The target is S-adenosylmethionine decarboxylase proenzyme from the Parcubacteria group.

Target sequence: MKKKDGKKIRGPKTVFGYHTVLDCYGCDHKAVDSMEICYKYLDDMTALLKMHKQTQPFVVYTDPVKYPDKAGISGWVPVVESGISIHTLTPTDFVSIDVYSCKKYRVEDVKEFTRKVFRPKEIEEKFFLRGEKYVHMSKDEAKKVMARKNRARSRG

Starting minibinder sequence: VSEGEEKRDTDDLIAAAEAGMDVKDLIEALARFVEKHKYSRTMNKADLEELAKVLARYAQLNEDKFTPEQSQEFLRLKQGLIPILVANKKN

Backbone model:
Amino acid sequence: MKKKDGKKIRGPKTVFGYHTVLDCYGCDHKAVDSMEICYKYLDDMTALLKMHKQTQPFVVYTDPVKYPDKAGISGWVPVVESGISIHTLTPTDFVSIDVYSCKKYRVEDVKEFTRKVFRPKEIEEKFFLRGEKYVHMSKDEAKKVMARKNRARSRG
Amino acid sequence: VSEGEEKRDTDDLIAAAEAGMDVKDLIEALARFVEKHKYSRTMNKADLEELAKVLARYAQLNEDKFTPEQSQEFLRLKQGLIPILVANKKN
Repeated sequence: MKKKDGKKIRGPKTVFGYHTVLDCYGCDHKAVDSMEICYKYLDDMTALLKMHKQTQPFVVYTDPVKYPDKAGISGWVPVVESGISIHTLTPTDFVSIDVYSCKKYRVEDVKEFTRKVFRPKEIEEKFFLRGEKYVHMSKDEAKKVMARKNRARSRG
Repeated sequence: VSEGEEKRDTDDLIAAAEAGMDVKDLIEALARFVEKHKYSRTMNKADLEELAKVLARYAQLNEDKFTPEQSQEFLRLKQGLIPILVANKKN
């Protein structure tokens, strides 16, 4: 029944997680410099991807007086599915974004929303599949747990 | 809390930070500000964002005057401003 019922369609992932990296150039300066917009980006992205926030987004600002080349906003939101982070650099209108999740998501949804919020002239994209060894290790641990339970019942 | 009081409270806190108020006193003032205004819907967003940025500058310029505990508390309180900023409708 297992093969025929398509239970293997729900079957094991070959990787733990899906990691999109977006480096965005020529972004809208008002958005790059706005703590509110960066907060809303993180919050709305979790909703868009149907992920579950563990906290409200965390957003901090680096002031240009002491750090003129690194001025901008850093933000992060942990989700049950992993996390999303953003870093902006106001002097260069650059935005660096990480979306890492164990739940599959559409990369184009991430890119489309990013374009809407930050209006970059160019996006440099990378994508990584992560945690293949974890998937194999977790299956082995499940087998060990079942073997221990079977021995306990036989003796008891 | 009136809109006039909201603006005065914001301006006073900005002025205190820019004048170099002692770390302990500024933390206490910020704590009172966050608690007083946490449910406000009438605060000016630009003023709140300016406050948040002024507080970030204060922390950078006075880094050596914070204990680790004060740094953690100040960060927590600054994070408390963000929900207020996001919830308010005025620009």

Every structure and every change in binding described here is computed rather than measured.

When introduced into the starting binder, E49L and K53N are predicted to impair binding severely. In the parent, both positions sit on helix 3: E49 hydrogen bonds to the backbone of target M35, while K53 engages both the carboxylate and the backbone of target D33 and leans on Y61. Leucine cannot make that side-chain hydrogen bond, and asparagine lacks lysine's charge and reach. Either loss could matter, but the candidate has no reliable bound structure, and it is discarded.

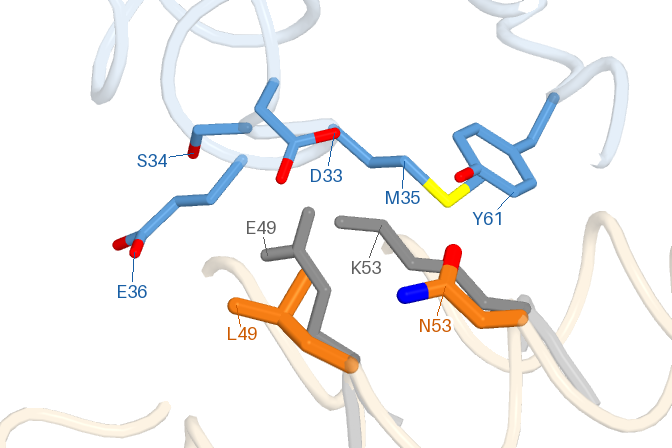
K53N and E49L overlaid on the parent's pose near target D33, M35 and Y61, with old side chains gray, new ones orange and target residues blue. Only one of the repeated predictions is pictured each time, with dashes for its possible hydrogen bonds; the text goes by what most predictions agree on, which may be fewer bonds.

Introduced into the same parent, E49H and Q79L produce a large loss in predicted binding. The binder's Q79, on helix 4, normally rests against target F58 and hydrogen bonds to the backbone of V59. Leucine might preserve the packing but offers nothing to a polar backbone, and histidine is a poor geometric substitute for glutamate. This is inference, since the candidate cannot be placed with confidence.

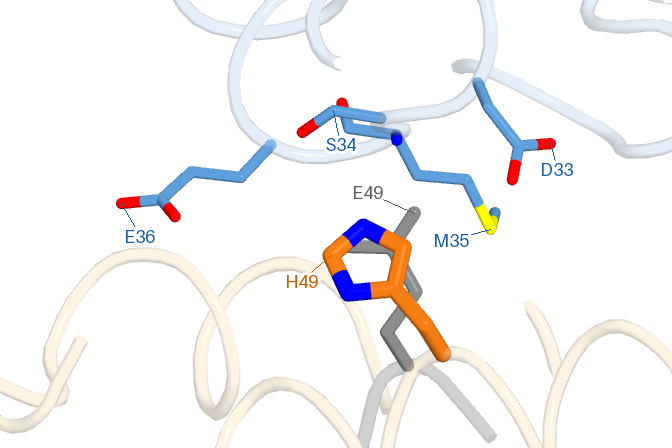
E49H beside target D33, S34, M35 and E36.

Between the parent and a candidate carrying E49Q and A56N, the better predicted binder is the parent, by far. Glutamine keeps glutamate's shape but removes its charge. The binder's A56, on helix 3, lies against target Y61, where a larger, polar asparagine may not fit. With no dependable model of the complex, we cannot separate lost charge from crowding.

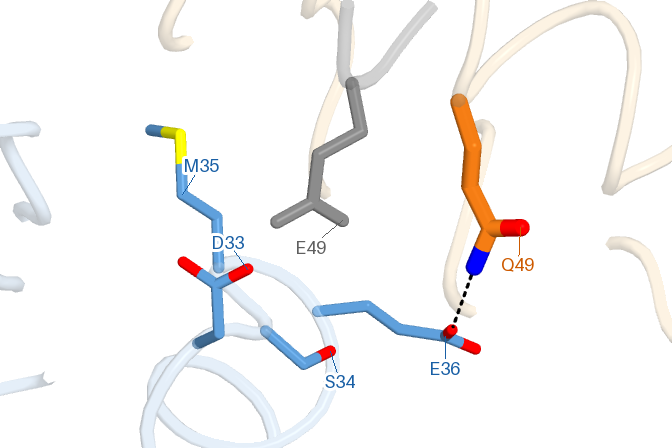
E49Q with target residues D33 through E36.

Together, E49S, E63Y and I82Q greatly weaken modelled binding. Serine is probably too short to replace the binder's E49, tyrosine gives up the salt bridge from E63 on helix 3 to target K66, and glutamine puts an amide where I82 on helix 4 meets the ring of target Y39. No convincing pose emerges, and the parent stays.

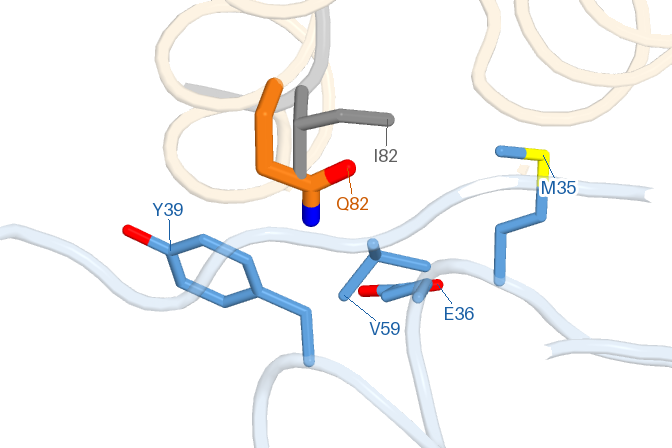
I82Q superimposed on the parent's pose, near target M35, E36, Y39 and V59.

The mutations R57S and Q60S produce a steep drop in predicted binding. On the parent's helix 3, R57 forms a salt bridge with target D63 and lies along V65, while Q60 hydrogen bonds to the backbone of D63 and touches Y67. Both serines still hydrogen bond to D63, but the salt bridge and the packing against V65 and Y67 disappear. Farther away, binder K53 loses its bond to the backbone of target D33, although binder E49 gains hydrogen bonds. This target loop seems to reward long side chains that supply surface as well as polarity.

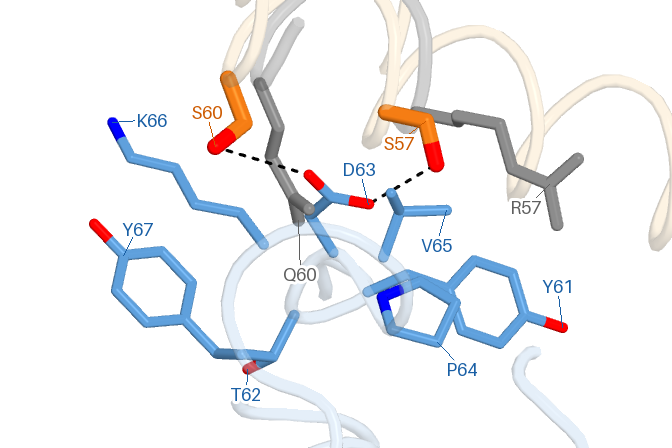
Q60S and R57S alongside target residues Y61 through Y67.

Of the parent and the Q60W, L85I candidate, the parent is expected to bind better. On helix 4, isoleucine contacts target E36 just as L85 does. The more visible change is at binder position 60, where tryptophan rests on target K66 but gives up the hydrogen bonds to that loop and the contacts with D63 and Y67. Aromatic bulk apparently does not replace a well-placed amide.

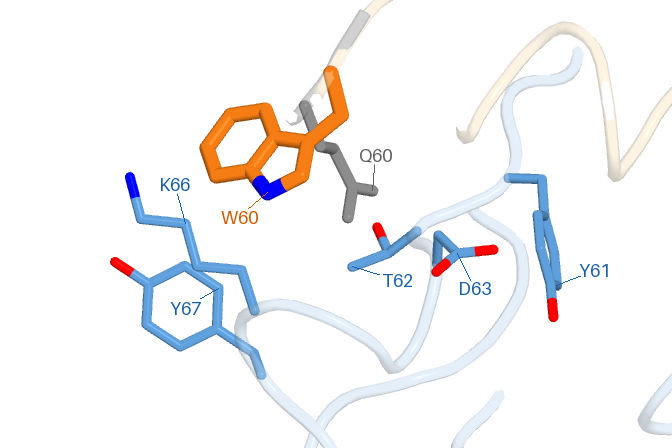
Q60W near target Y61, D63, K66 and Y67.

When introduced into the parent, K53H, Q79Y and I82V sharply impair computed binding. Histidine is shorter than lysine and mostly neutral, so the salt bridge to target D33 is unlikely to survive. Tyrosine replaces the amide that reaches the backbone of target V59, and valine trims the side chain facing target Y39. The candidate's placement is too uncertain to say which matters most.

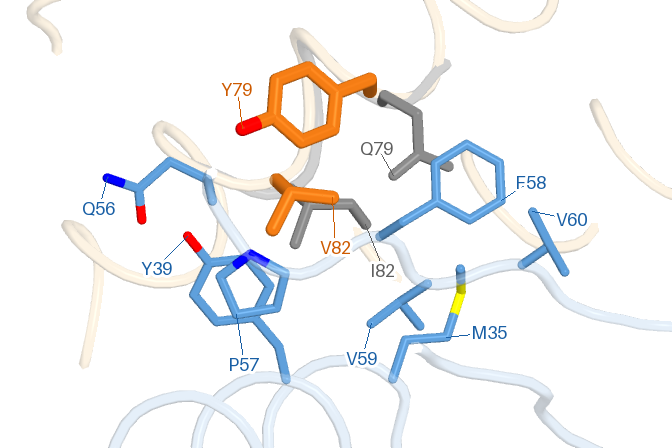
Q79Y and I82V laid over the parent's pose, with target M35, Y39 and Q56 through V60.

Combining A56Q, Y58H and I82V produces a large predicted loss of binding. The binder's Y58, on helix 3, has no persistent contact with the target, so any effect there may be indirect. The other mutations add bulk against target Y61 and remove some against Y39. That could upset the fit of both helices, though there is no trustworthy pose to confirm it.

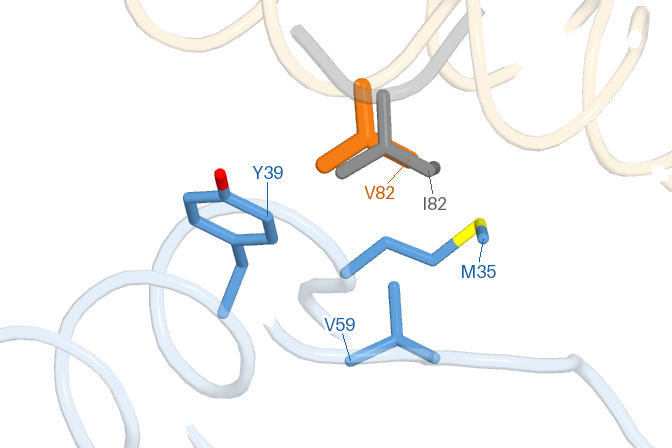
I82V among target M35, Y39 and V59.

Set against a candidate with E49M and V86G, the parent is much the stronger predicted binder. Methionine cannot reproduce glutamate's bond to the backbone of target M35. Glycine removes the side chain that meets target Y39 and may loosen helix 4 as well. Both are plausible costs, but the candidate finds no well-defined position on the target.

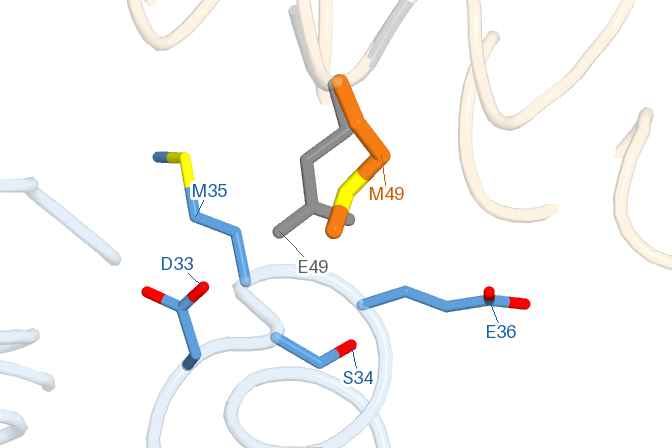
E49M mapped onto the parent's pose beside target D33 through E36.

The mutations K45Q, E49G and A52K are predicted to impair binding heavily. All lie on helix 3, facing the start of a target helix. Glutamine forfeits the salt bridge to target E36, glycine deletes the side chain lying across S34 and M35, and lysine puts a long, charged group where alanine meets M35. Again the bound arrangement is unresolved, and the starting design remains the parent.

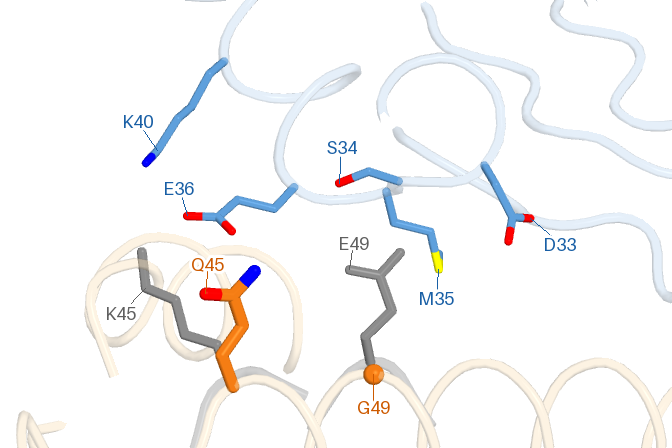
E49G and K45Q overlaid on the parent's pose, near target D33 through E36 and K40.

Introduced into the parent, Q60N and V86F produce a large loss in modelled binding. Asparagine, a methylene shorter than glutamine, still hydrogen bonds to target D63, but no longer to its backbone, and it loses touch with Y67. Phenylalanine keeps the contact with target Y39 and extends to K40, while binder K53 loses its bond to the backbone of target D33. Reach at position 60 may be the problem, though the larger ring could also shift the binder.

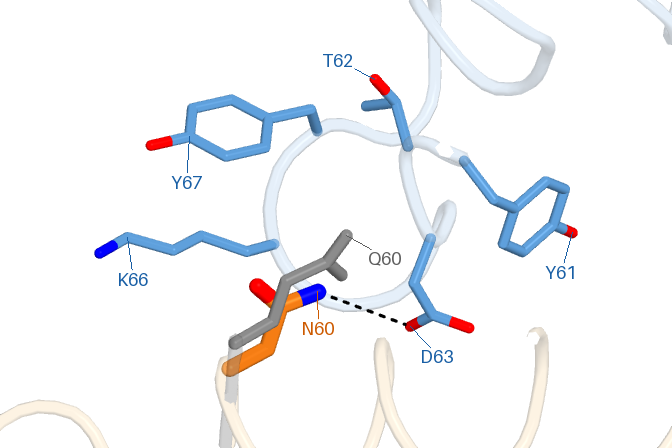
Q60N next to target Y61, D63, K66 and Y67.

Of the parent and the E50K, L75Q candidate, the better predicted binder is the candidate. Position 50, on helix 3, makes no lasting target contact with either side chain. On helix 4, Q75 only grazes target F58, which the leucine packs against, and elsewhere binder L61 now meets target V65. That new packing may help, as may a more positive charge on a helix facing several acidic target residues, but the contacts do not clearly explain the gain. Both mutations are carried forward.

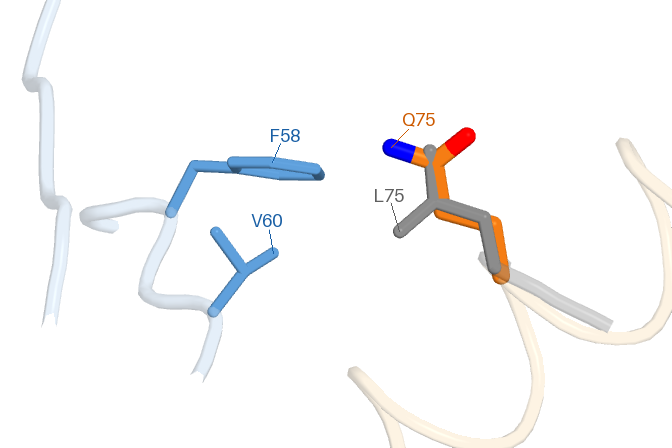
L75Q beside target F58 and V60.

When added to this new parent, V54A, A56Q and I82V strongly impair predicted binding. The contacts alone would suggest otherwise: the new glutamine hydrogen bonds to the backbone of target Y61 while still packing against that residue, and V82 touches target V59 as well as Y39. Position 54, on helix 3, has no steady partner on the target, so shrinking it might cost the binder some internal packing. None of these mutations is kept.

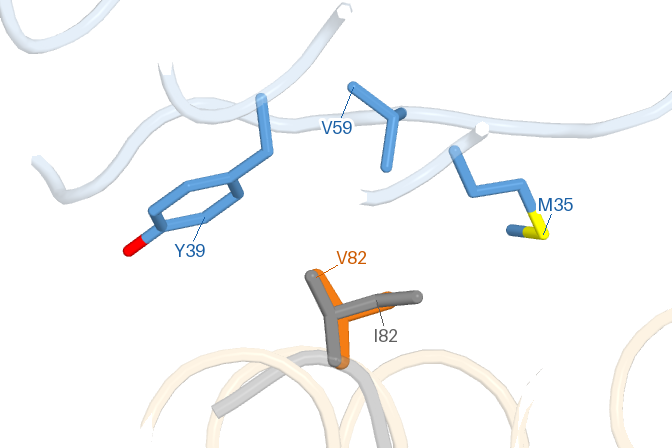
I82V with target M35, Y39 and V59 around it.

Introduced into the parent, D64E and P83R produce a large gain in predicted binding. On helix 4, P83 makes no consistent target contact, whereas arginine reaches target Y39 and Q56. Replacing proline also restores a backbone NH, which may steady the helix. Position 64, on helix 3, stays out of contact, and binder A52 no longer touches target M35. The arginine is the likelier contributor, but it is not tested alone, and both mutations pass into the new parent.

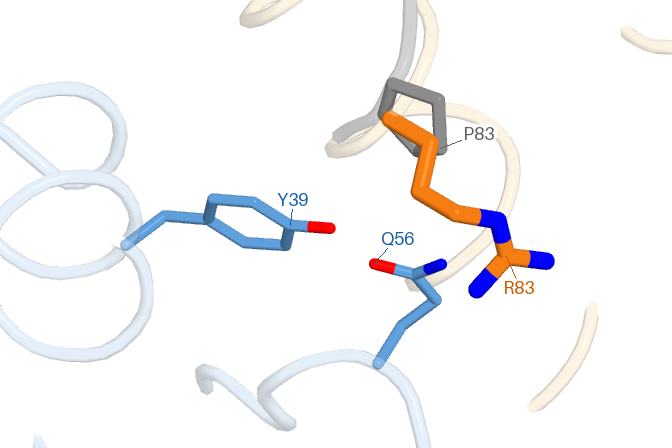
P83R with target Y39 and Q56.

Between this parent and a candidate with Q75A and V86E, the parent is expected to bind far better. In the parent, Q75 now sits against target F58, and V86 lies among target E36, Y39 and K40. Alanine probably falls short of F58. Glutamate could pair with K40, but it also brings negative charge toward E36 and replaces a nonpolar contact. The candidate yields no credible pose and is dropped.

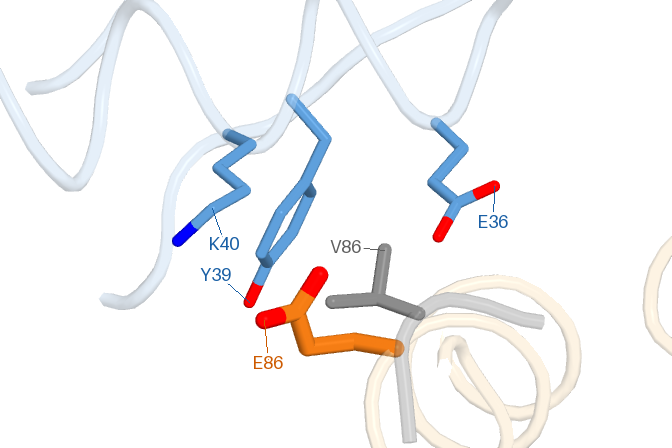
V86E near target E36, Y39 and K40.

When introduced into the parent, L26M, A59G and N88Q improve computed binding. They sit on helix 2, on helix 3 and in a loop, respectively, and none holds a target contact before or after mutation. The only change in contacts is that binder V86 leaves target K40, which does not explain the result. An effect through the binder's own fold is possible, and all three are retained.

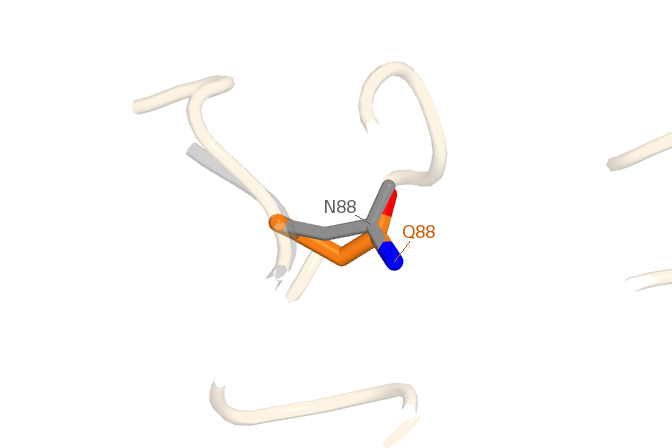
N88Q, with no target residue close enough to be drawn.

That candidate is the best design overall. It carries L26M, E50K, A59G, D64E, L75Q, P83R and N88Q, has a confidently modelled interface, and is predicted to bind far better than the starting design.

Final sequence: VSEGEEKRDTDDLIAAAEAGMDVKDMIEALARFVEKHKYSRTMNKADLEKLAKVLARYGQLNEEKFTPEQSQEFQRLKQGLIRILVAQKKN

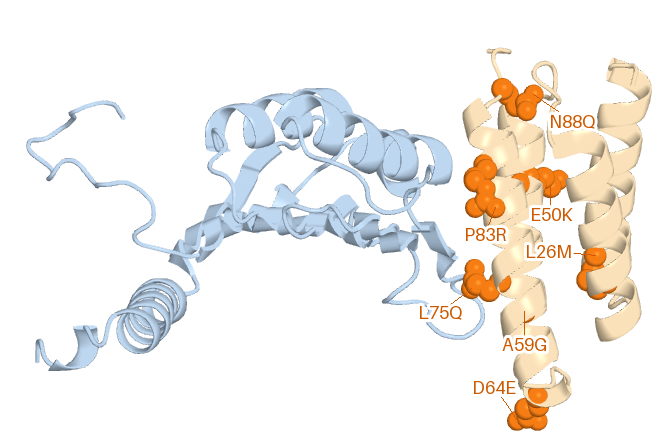
The whole final complex, with the target pale blue, the binder pale orange and side chains that differ from the start as orange spheres.

For this target, the predictions favor long, polar side chains along the binder's helix 3. K45, K53 and R57 pair with target E36, D33 and D63, respectively, and E63 pairs with target K66. Binder E49 and Q60 reach the target backbone at M35 and D63, while a small A56 and a nonpolar L61 fit against target Y61 and V65. On helix 4, they favor aliphatic I82, L85 and V86 over the target's M35, E36 and Y39, glutamines at 75 and 79 beside target F58, with Q79 bonding to the backbone of V59, and R83, which in the final design hydrogen bonds to target Q56.

The predictions argue against replacing binder E49 or K53, shortening R57, exchanging Q60, enlarging A56, or disturbing Q79, I82 and V86. Every candidate that does so fares worse, although each combines mutations, so no single penalty is established. What they favor is keeping those salt bridges and backbone hydrogen bonds intact while varying the positions around them.